Our target today is the toxin CcdB from *Mesorhizobium*, a relative of the well-known bacterial toxin that poisons DNA gyrase; the chain we work with may be one domain of the protein.

Target, CcdB: MARYDVFAGRVEGSYLLDVQSDLLDDFKTRVVIPLLPITMTPPPMRKLHPILEINGRKLIMATHLIATVPAKELGESRLNITRHHDDIVAALDMLFQGF

The site is a mostly non-polar surface. Strands contribute L16, V32, P34, L36, A67 and V69, a helix adds T39 and M40, and the loops bring R10, V11, E12, T41, P42, H64 and L65. So there is a greasy middle, with a positive charge at R10 and a negative one at E12.

The binder is a nanobody, a single antibody domain that reaches its target mainly through three loops, CDR1, CDR2 and CDR3. Residues are numbered straight along each chain, not by an antibody scheme.

Starting nanobody: QVQLQESGGGLVQAGGSLRLSCAASERTSGLLVMGWFRQGPGKEREFAAAILLVVGTTYYADSVKGRFTISRDNDKNTVYLQMNSLKPDDTAVYYCAATKKLPNLRYFSEDLFGYWGQGTQVTVSS

Backbone model:
């Protein structure tokens, strides 16, 4: 499993985005952020909640719901969204730095 | 249409335990948070516990921390509230609540939750 791998979420239509560094692949846990269908959420905060297009679907990255989960509870990676790096990093910067 | 059904309430001696359940209908796809509120005699309804369904993170009111545990069924929109070391002050109607709204996680006010059960009575005798 690698940074920016996307796994099936725990709520129908949702996914979990792995944001943990590849240098930490030996850990038994992964740091994840939910990706939610746009219809399930109130208007997103502009930088904190980017809208990512994944396989033709628009998903909101719910960055403030970041959590650590056991790696074994993640299924198989469905895809990797390294192409969204800039949006993901900007959201993490907003979460941790406020800008 | 989300429908919530509580069960497991009843009469228990102080120091005892009860386990509440809340089943959400199959049409509850998209629920982000489920939790419990309670309303004691002559009191306003207050937050007790919540779980983020998307990642499993749990939150508790200070008055129940260490005594109550919220959990969920892995493959269902069913949550449980394990209540240990019960006190007479825990006597209340307990309401299951749920929302599809994105929480701010700072606190869980009643207006975050759009779906409510009918409530189940818990009575703790001294």

Everything here, poses and outcomes alike, is computed by a structure prediction model, and no assay has measured any of it.

In the starting pose, binder S29 in CDR1 hydrogen-bonds to target E12, and L32 packs on L36. In CDR2, V54 sits on V11 and P34, while V55 covers P34 and A67 and its backbone hydrogen-bonds to R10. In CDR3, L102, P103 and L105 lie over H64 and L65, with L102 also reaching P42. This is the current lead, and a design replaces it only if it is predicted to bind better.

The first design carries three substitutions: G30→K, V54→I and V55→F. G30, in CDR1, only grazes V11 and M40; V54 and V55 make the CDR2 contacts just described. Predicted affinity decreases sharply, and the lead stays. The model finds no pose it trusts, so there are no new contacts to read, and nothing tells us which substitution is responsible.

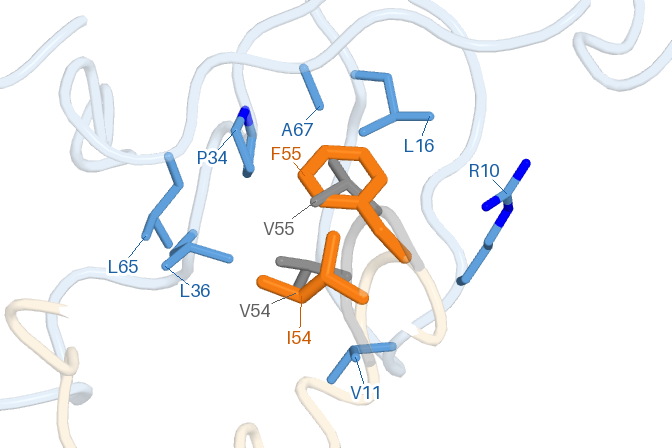
Close-up of V54→I and V55→F, old side chains gray and new ones orange, near target residues R10, V11, P34 and A67 in blue. Throughout, dashed lines are the polar contacts of just the one model drawn; a bond that most other predictions lack is treated as absent in the text.

Next, V54→R and V55→I in CDR2 come together with L102→V and L105→I in CDR3. All four old residues pack on the target: the valines on V11, P34 and A67, the leucines around H64 and L65. This design scores far below the current lead, which is kept, and again no dependable pose emerges. One likely contributor is R54, which would put a charge where a valine had met non-polar V11 and P34.

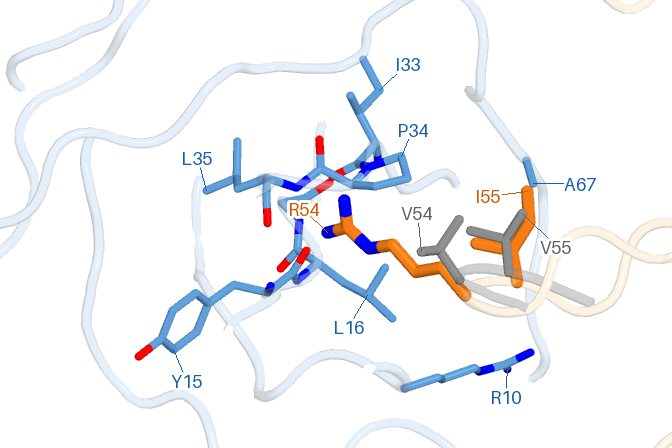
Close-up of V54→R and V55→I, the variant laid onto the earlier design's pose, with R10, P34 and A67 among the target residues.

Here G30→K and V55→F return, this time with K101→L in CDR3. K101 does little in the lead beyond brushing P42. The design is predicted to bind far worse, and the lead does not move. The interface is not resolved with any confidence, so the contacts cannot explain the drop.

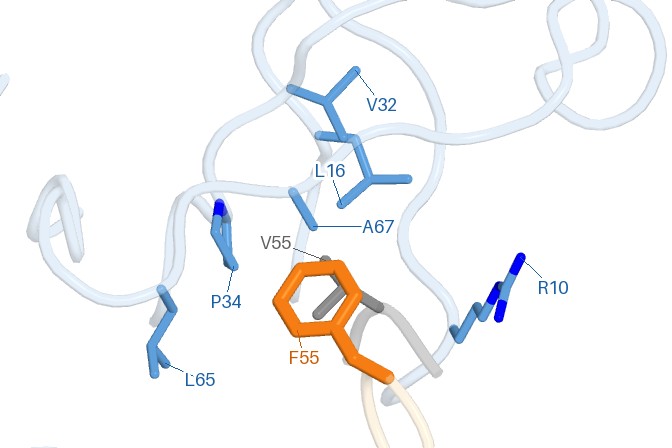
Close-up of V55→F, with R10, P34, L65 and A67 of the target.

Now L32→I in CDR1 joins K101→L and L112→D in CDR3. L32 packs on L36, K101 grazes P42, and L112 has no steady contact with the target. Predicted affinity increases, and this design becomes the current lead. I32 touches both L36 and M40, L101 packs on M40, and L102 gains a backbone-to-backbone hydrogen bond with M40. In exchange, the CDR3 contacts with H64 disappear. A plausible reason is that leucine suits non-polar M40 better than a charged lysine does, though the three substitutions are not separated. D112 still touches nothing steadily.

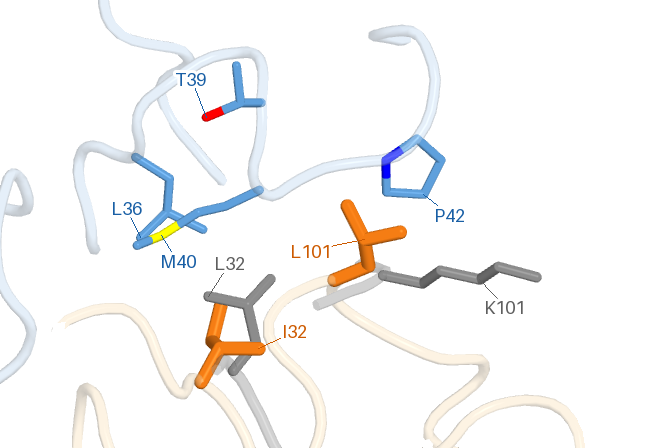
Close-up of L32→I and K101→L, with L36, T39, M40 and P42 of the target.

The following design has G30→S, L101→N and L102→E. G30 still only skims V11 and M40. L101 packs on M40, and L102 covers P42 and L65 while holding its backbone hydrogen bond to M40. The result scores far below the lead, which remains in place. No pose is reliable enough to interpret. Probably the swap of two leucines for a polar and an acidic residue hurts on this greasy patch.

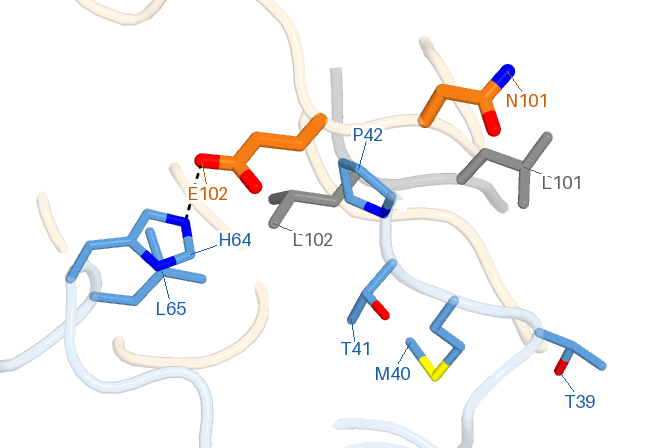
Close-up of L101→N and L102→E, with M40, P42, H64 and L65 among the target residues.

Two substitutions next: I32→L in CDR1 and L52→E in CDR2. I32 packs on L36 and M40, L52 on L65. The design is predicted to bind worse than the lead, so it is not carried forward. This time there is a pose, but a different one: L32 lands on G13 and Y15, and E52 forms a salt bridge with R78. Opposite charges explain that new pairing, yet it does not appear to repay what the original pose offered.

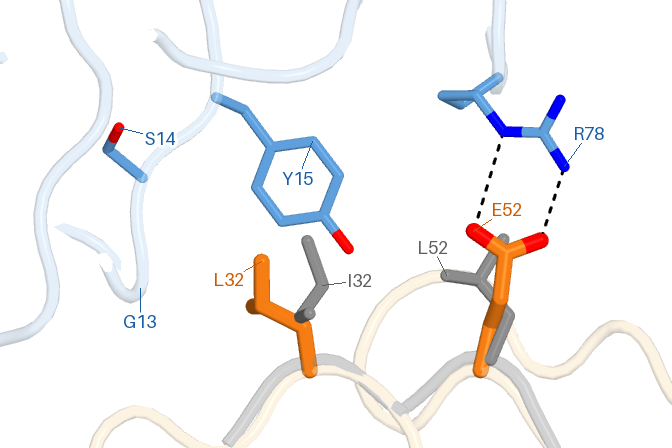
Close-up of I32→L and L52→E, the old binder laid onto the new pose, with G13, Y15 and R78 of the target.

I32→L appears again, now with L52→Y and L105→R. The first two old residues cover L36, M40 and L65; L105, in CDR3, has only a light touch on L65. Predicted affinity falls a long way, and the lead holds. The binder has no settled placement. A charged arginine close to non-polar L65 may be part of the problem, but the design does not isolate it.

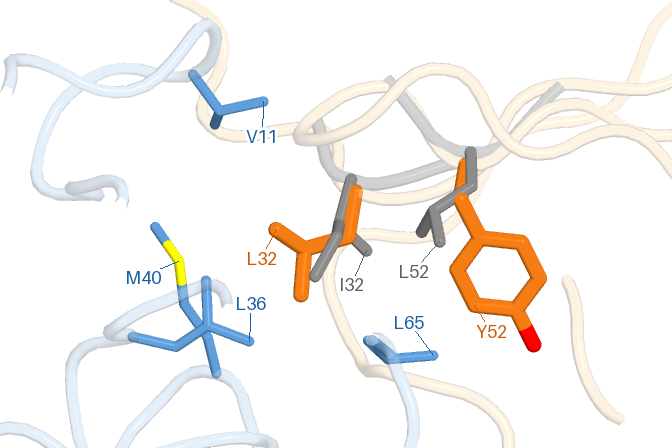
Close-up of I32→L and L52→Y, with V11, L36, M40 and L65 of the target.

Consider G30→K, L53→M and V54→I. G30 and L53 make only slight contacts, G30 with V11 and M40, L53 with R10 and V11. V54 packs on V11 and P34. This design scores above the lead and takes its place. K30 now packs on E12, where opposite charges plausibly help. I54 leans on L16 and P34, and M53 touches as lightly as before. One feature looks less comfortable: framework residue R72 now lies against R10, positive beside positive.

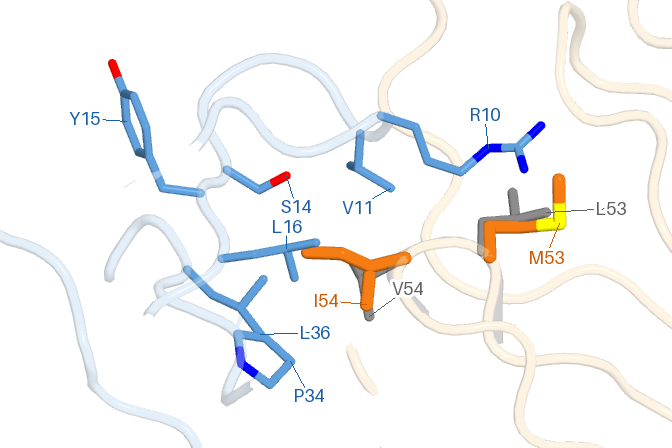
Close-up of L53→M and V54→I, with R10, V11, L16 and P34 among the target residues.

From that lead, four substitutions: I32→W, L52→M, T57→M and L101→Y. I32 packs on L36, L52 on L65 and L101 on M40, while T57 just reaches A67. The outcome is far worse predicted binding, and the lead is retained. No trustworthy contacts come back. Tryptophan is much bigger than isoleucine, so crowding at position 32 is one possible reason among several.

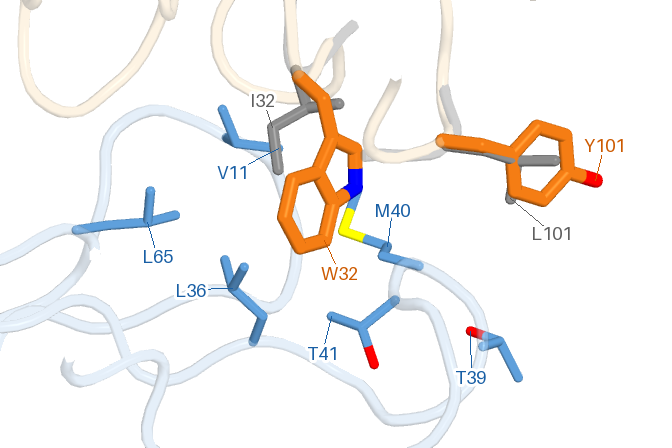
Close-up of I32→W and L101→Y, the variant laid onto the earlier design's pose, with L36, M40 and T41 among the target residues.

Another design combines L52→S, V55→I and L101→Q. In the lead these positions pack on L65, A67 and M40 respectively. It is predicted to bind far worse and is set aside, with its pose unresolved. Two leucines have given way to polar side chains, which likely costs non-polar contact at L65 and M40.

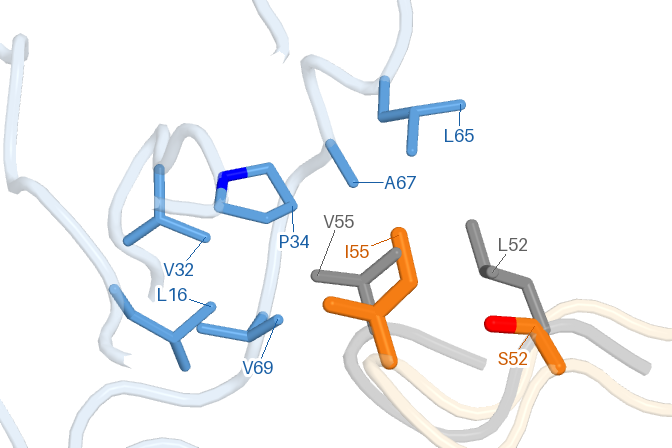
Close-up of L52→S and V55→I, with L16, P34, L65 and A67 among the target residues.

With T28→Q and L105→R, both old residues are marginal: T28 lightly touches E12, and L105 lightly touches L65. This one scores below the lead, which carries on unchanged. Q28 still just reaches E12, and R105 brushes M45. Elsewhere L101 picks up T41 and N104 picks up P42, so the contact list alone does not account for the decline. A charge beside non-polar M45 may be unhelpful.

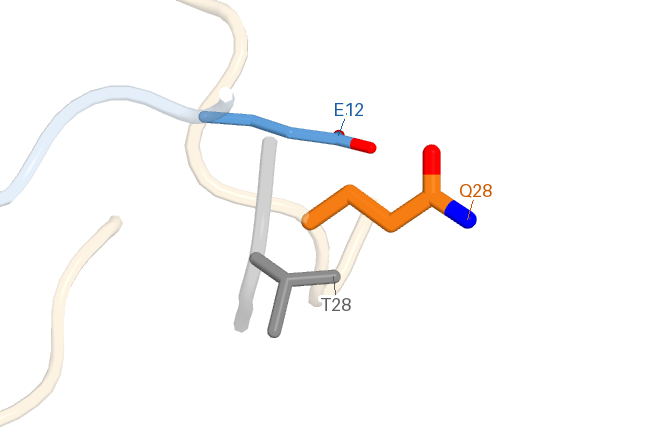
Close-up of T28→Q, with E12 of the target.

Next come L31→F, V55→F, G56→L and G114→A. L31 barely meets V11, V55 packs on A67, and G56 and G114 have no steady contact. Predicted affinity increases, and we have a new lead. F55 now spreads over L16, V32, P34, A67 and V69; a large aromatic ring plausibly suits this non-polar surface. L56 packs on R10, I54's backbone hydrogen-bonds to R10, and I54 also reaches L36. L101 adds T41. There are losses too: L52 leaves L65, I54 leaves L16, and R72 no longer packs on R10. F31 touches as little as its predecessor, and A114 makes no steady contact. Remember that V55→F also sat in two designs that fared far worse on the starting background, so its value seems to depend on its surroundings.

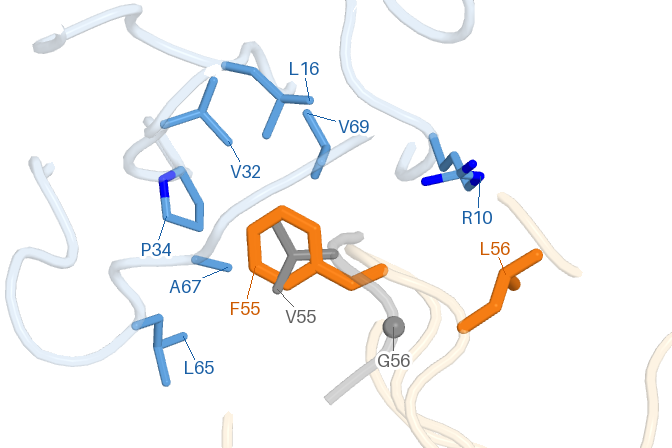
Close-up of V55→F and G56→L, with R10, L16, V32, P34, A67 and V69 among the target residues.

Now L52→N and L56→G, both in CDR2. L52 no longer has a steady contact, while L56 packs on R10. The design scores far below the lead, which stays. No pose can be relied on. Glycine has no side chain to cover R10, which may matter here, although N52 arrives at the same time.

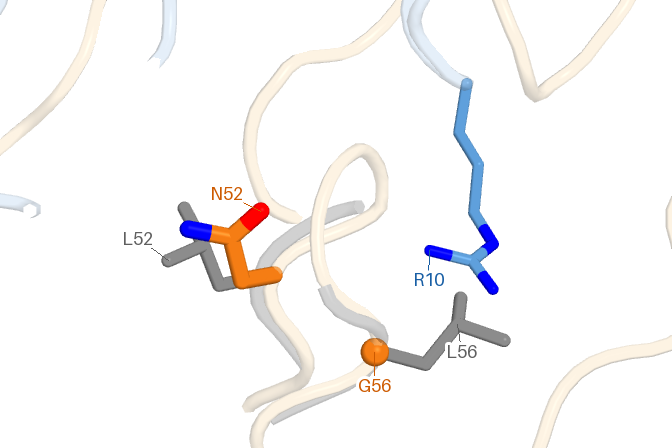
Close-up of L52→N and L56→G, the variant laid onto the earlier design's pose, with R10 of the target.

Three substitutions follow, one in each loop: I32→L, F55→Y and L101→P. I32 packs on L36, F55 on its five non-polar partners, and L101 on M40 and T41. Binding is predicted to be worse, and the lead is kept. Y55 holds all five of F55's contacts and adds a side-chain hydrogen bond to the backbone of L65. L32 moves to V11 and M40, and S29 hydrogen-bonds to E12. P101, however, only skims T39 and M40, and that thinner contact may outweigh the gains.

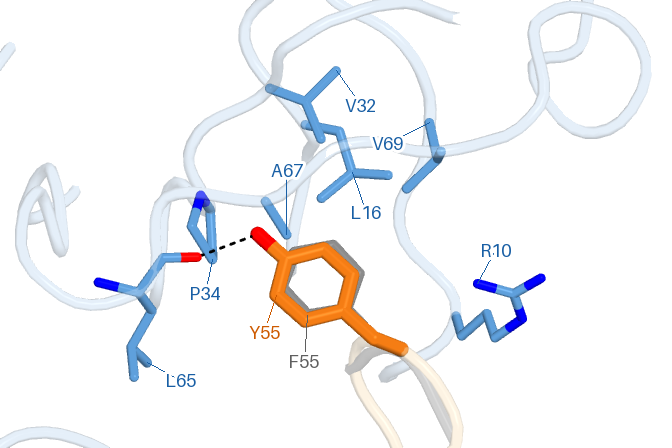
Close-up of F55→Y, with L16, V32, P34, L65, A67 and V69 among the target residues.

T28→I in CDR1 and Y107→N in CDR3 make the next pair. Neither old residue has a steady contact with the target. This design is predicted to bind better than the lead and replaces it. I28 and N107 do not make steady contacts either. What appears is nearby: R27 forms a salt bridge with E12, a natural match of opposite charges, and S29 hydrogen-bonds to E12. How the two substitutions bring this about, the contacts do not show.

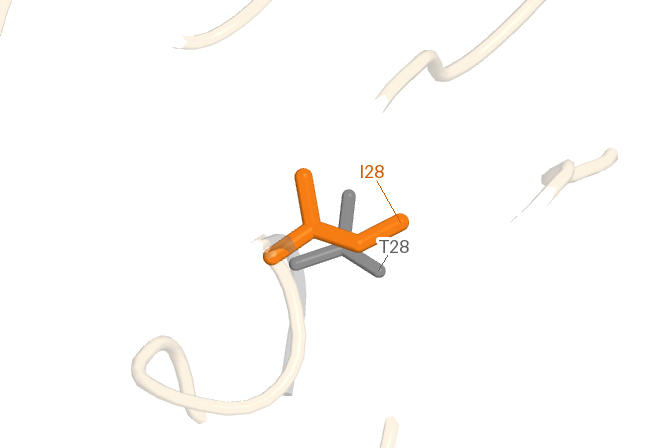
Close-up of T28→I, where no target residue is near enough to be drawn.

On this lead we try L56→G with L101→I. L56 packs on R10, and L101 on M40 and T41. Predicted affinity drops far below the lead's, and the lead stands. The pose is readable: I101 keeps both of L101's contacts, but G56 has none, and I54 loses its backbone hydrogen bond to R10. The lost side chain at 56 is therefore the likelier cause, though the pair is not separated.

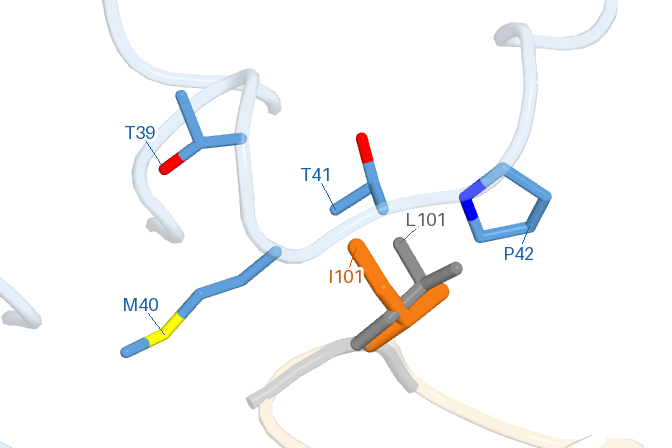
Close-up of L101→I, with T39, M40, T41 and P42 of the target.

And then S29→F, F31→I and K100→G. S29 hydrogen-bonds to E12 through both backbone and side chain, F31 grazes V11, and K100 lightly touches T39 and M40. The design is predicted to bind far worse, so it is not adopted. The model offers no confident arrangement. A phenylalanine side chain cannot replace serine's hydrogen bond to E12, which probably contributes.

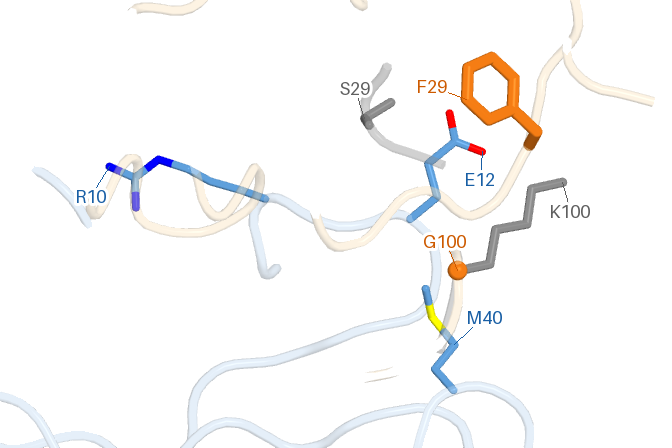
Close-up of S29→F and K100→G, the variant laid onto the earlier design's pose, with R10, E12 and M40 of the target.

That ends the series, and the best design is the one that brought in I28 and N107. It scores far above the starting nanobody, with a confidently predicted interface.

Final nanobody: QVQLQESGGGLVQAGGSLRLSCAASERISKFIVMGWFRQGPGKEREFAAAILMIFLTTYYADSVKGRFTISRDNDKNTVYLQMNSLKPDDTAVYYCAATKLLPNLRNFSEDDFAYWGQGTQVTVSS

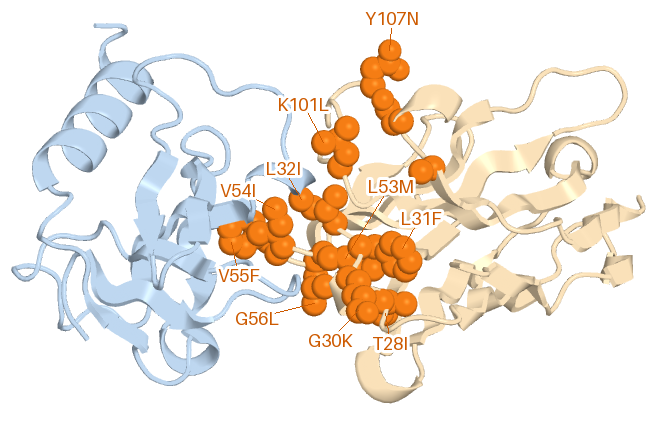
The whole final complex, target pale blue and binder pale orange, with the side chains that differ from the start as orange spheres.

So what does this target want from a binder, as far as the predictions go? They favor a non-polar core in CDR2. F55 covers L16, V32, P34, A67 and V69, and I54 sits beside it on P34 and L36. Tyrosine at 55 keeps the packing, but came in a design that scored lower. Phenylalanine there succeeds only on the later background. At 56, leucine covers R10, and both designs that return it to glycine fall far behind, each with a second substitution.

In CDR3, the predictions favor leucine at 101, on M40 and T41, and at 102, on L65 with a backbone hydrogen bond to M40. Polar replacements at 101 and an acid at 102 appear only in designs that do far worse. In CDR1, isoleucine at 32 meets L36; leucine and tryptophan there never appear in an improved design.

Around E12, the favored partners are positive or hydrogen-bonding: R27, S29 and K30. Lysine at 30 also appears in two early failures, so it is not enough alone.

What to avoid, then, is polar or charged side chains over the greasy middle, and lost side-chain cover at R10. Most of these substitutions traveled in groups, so treat each preference as a lead to test singly, not as a settled rule.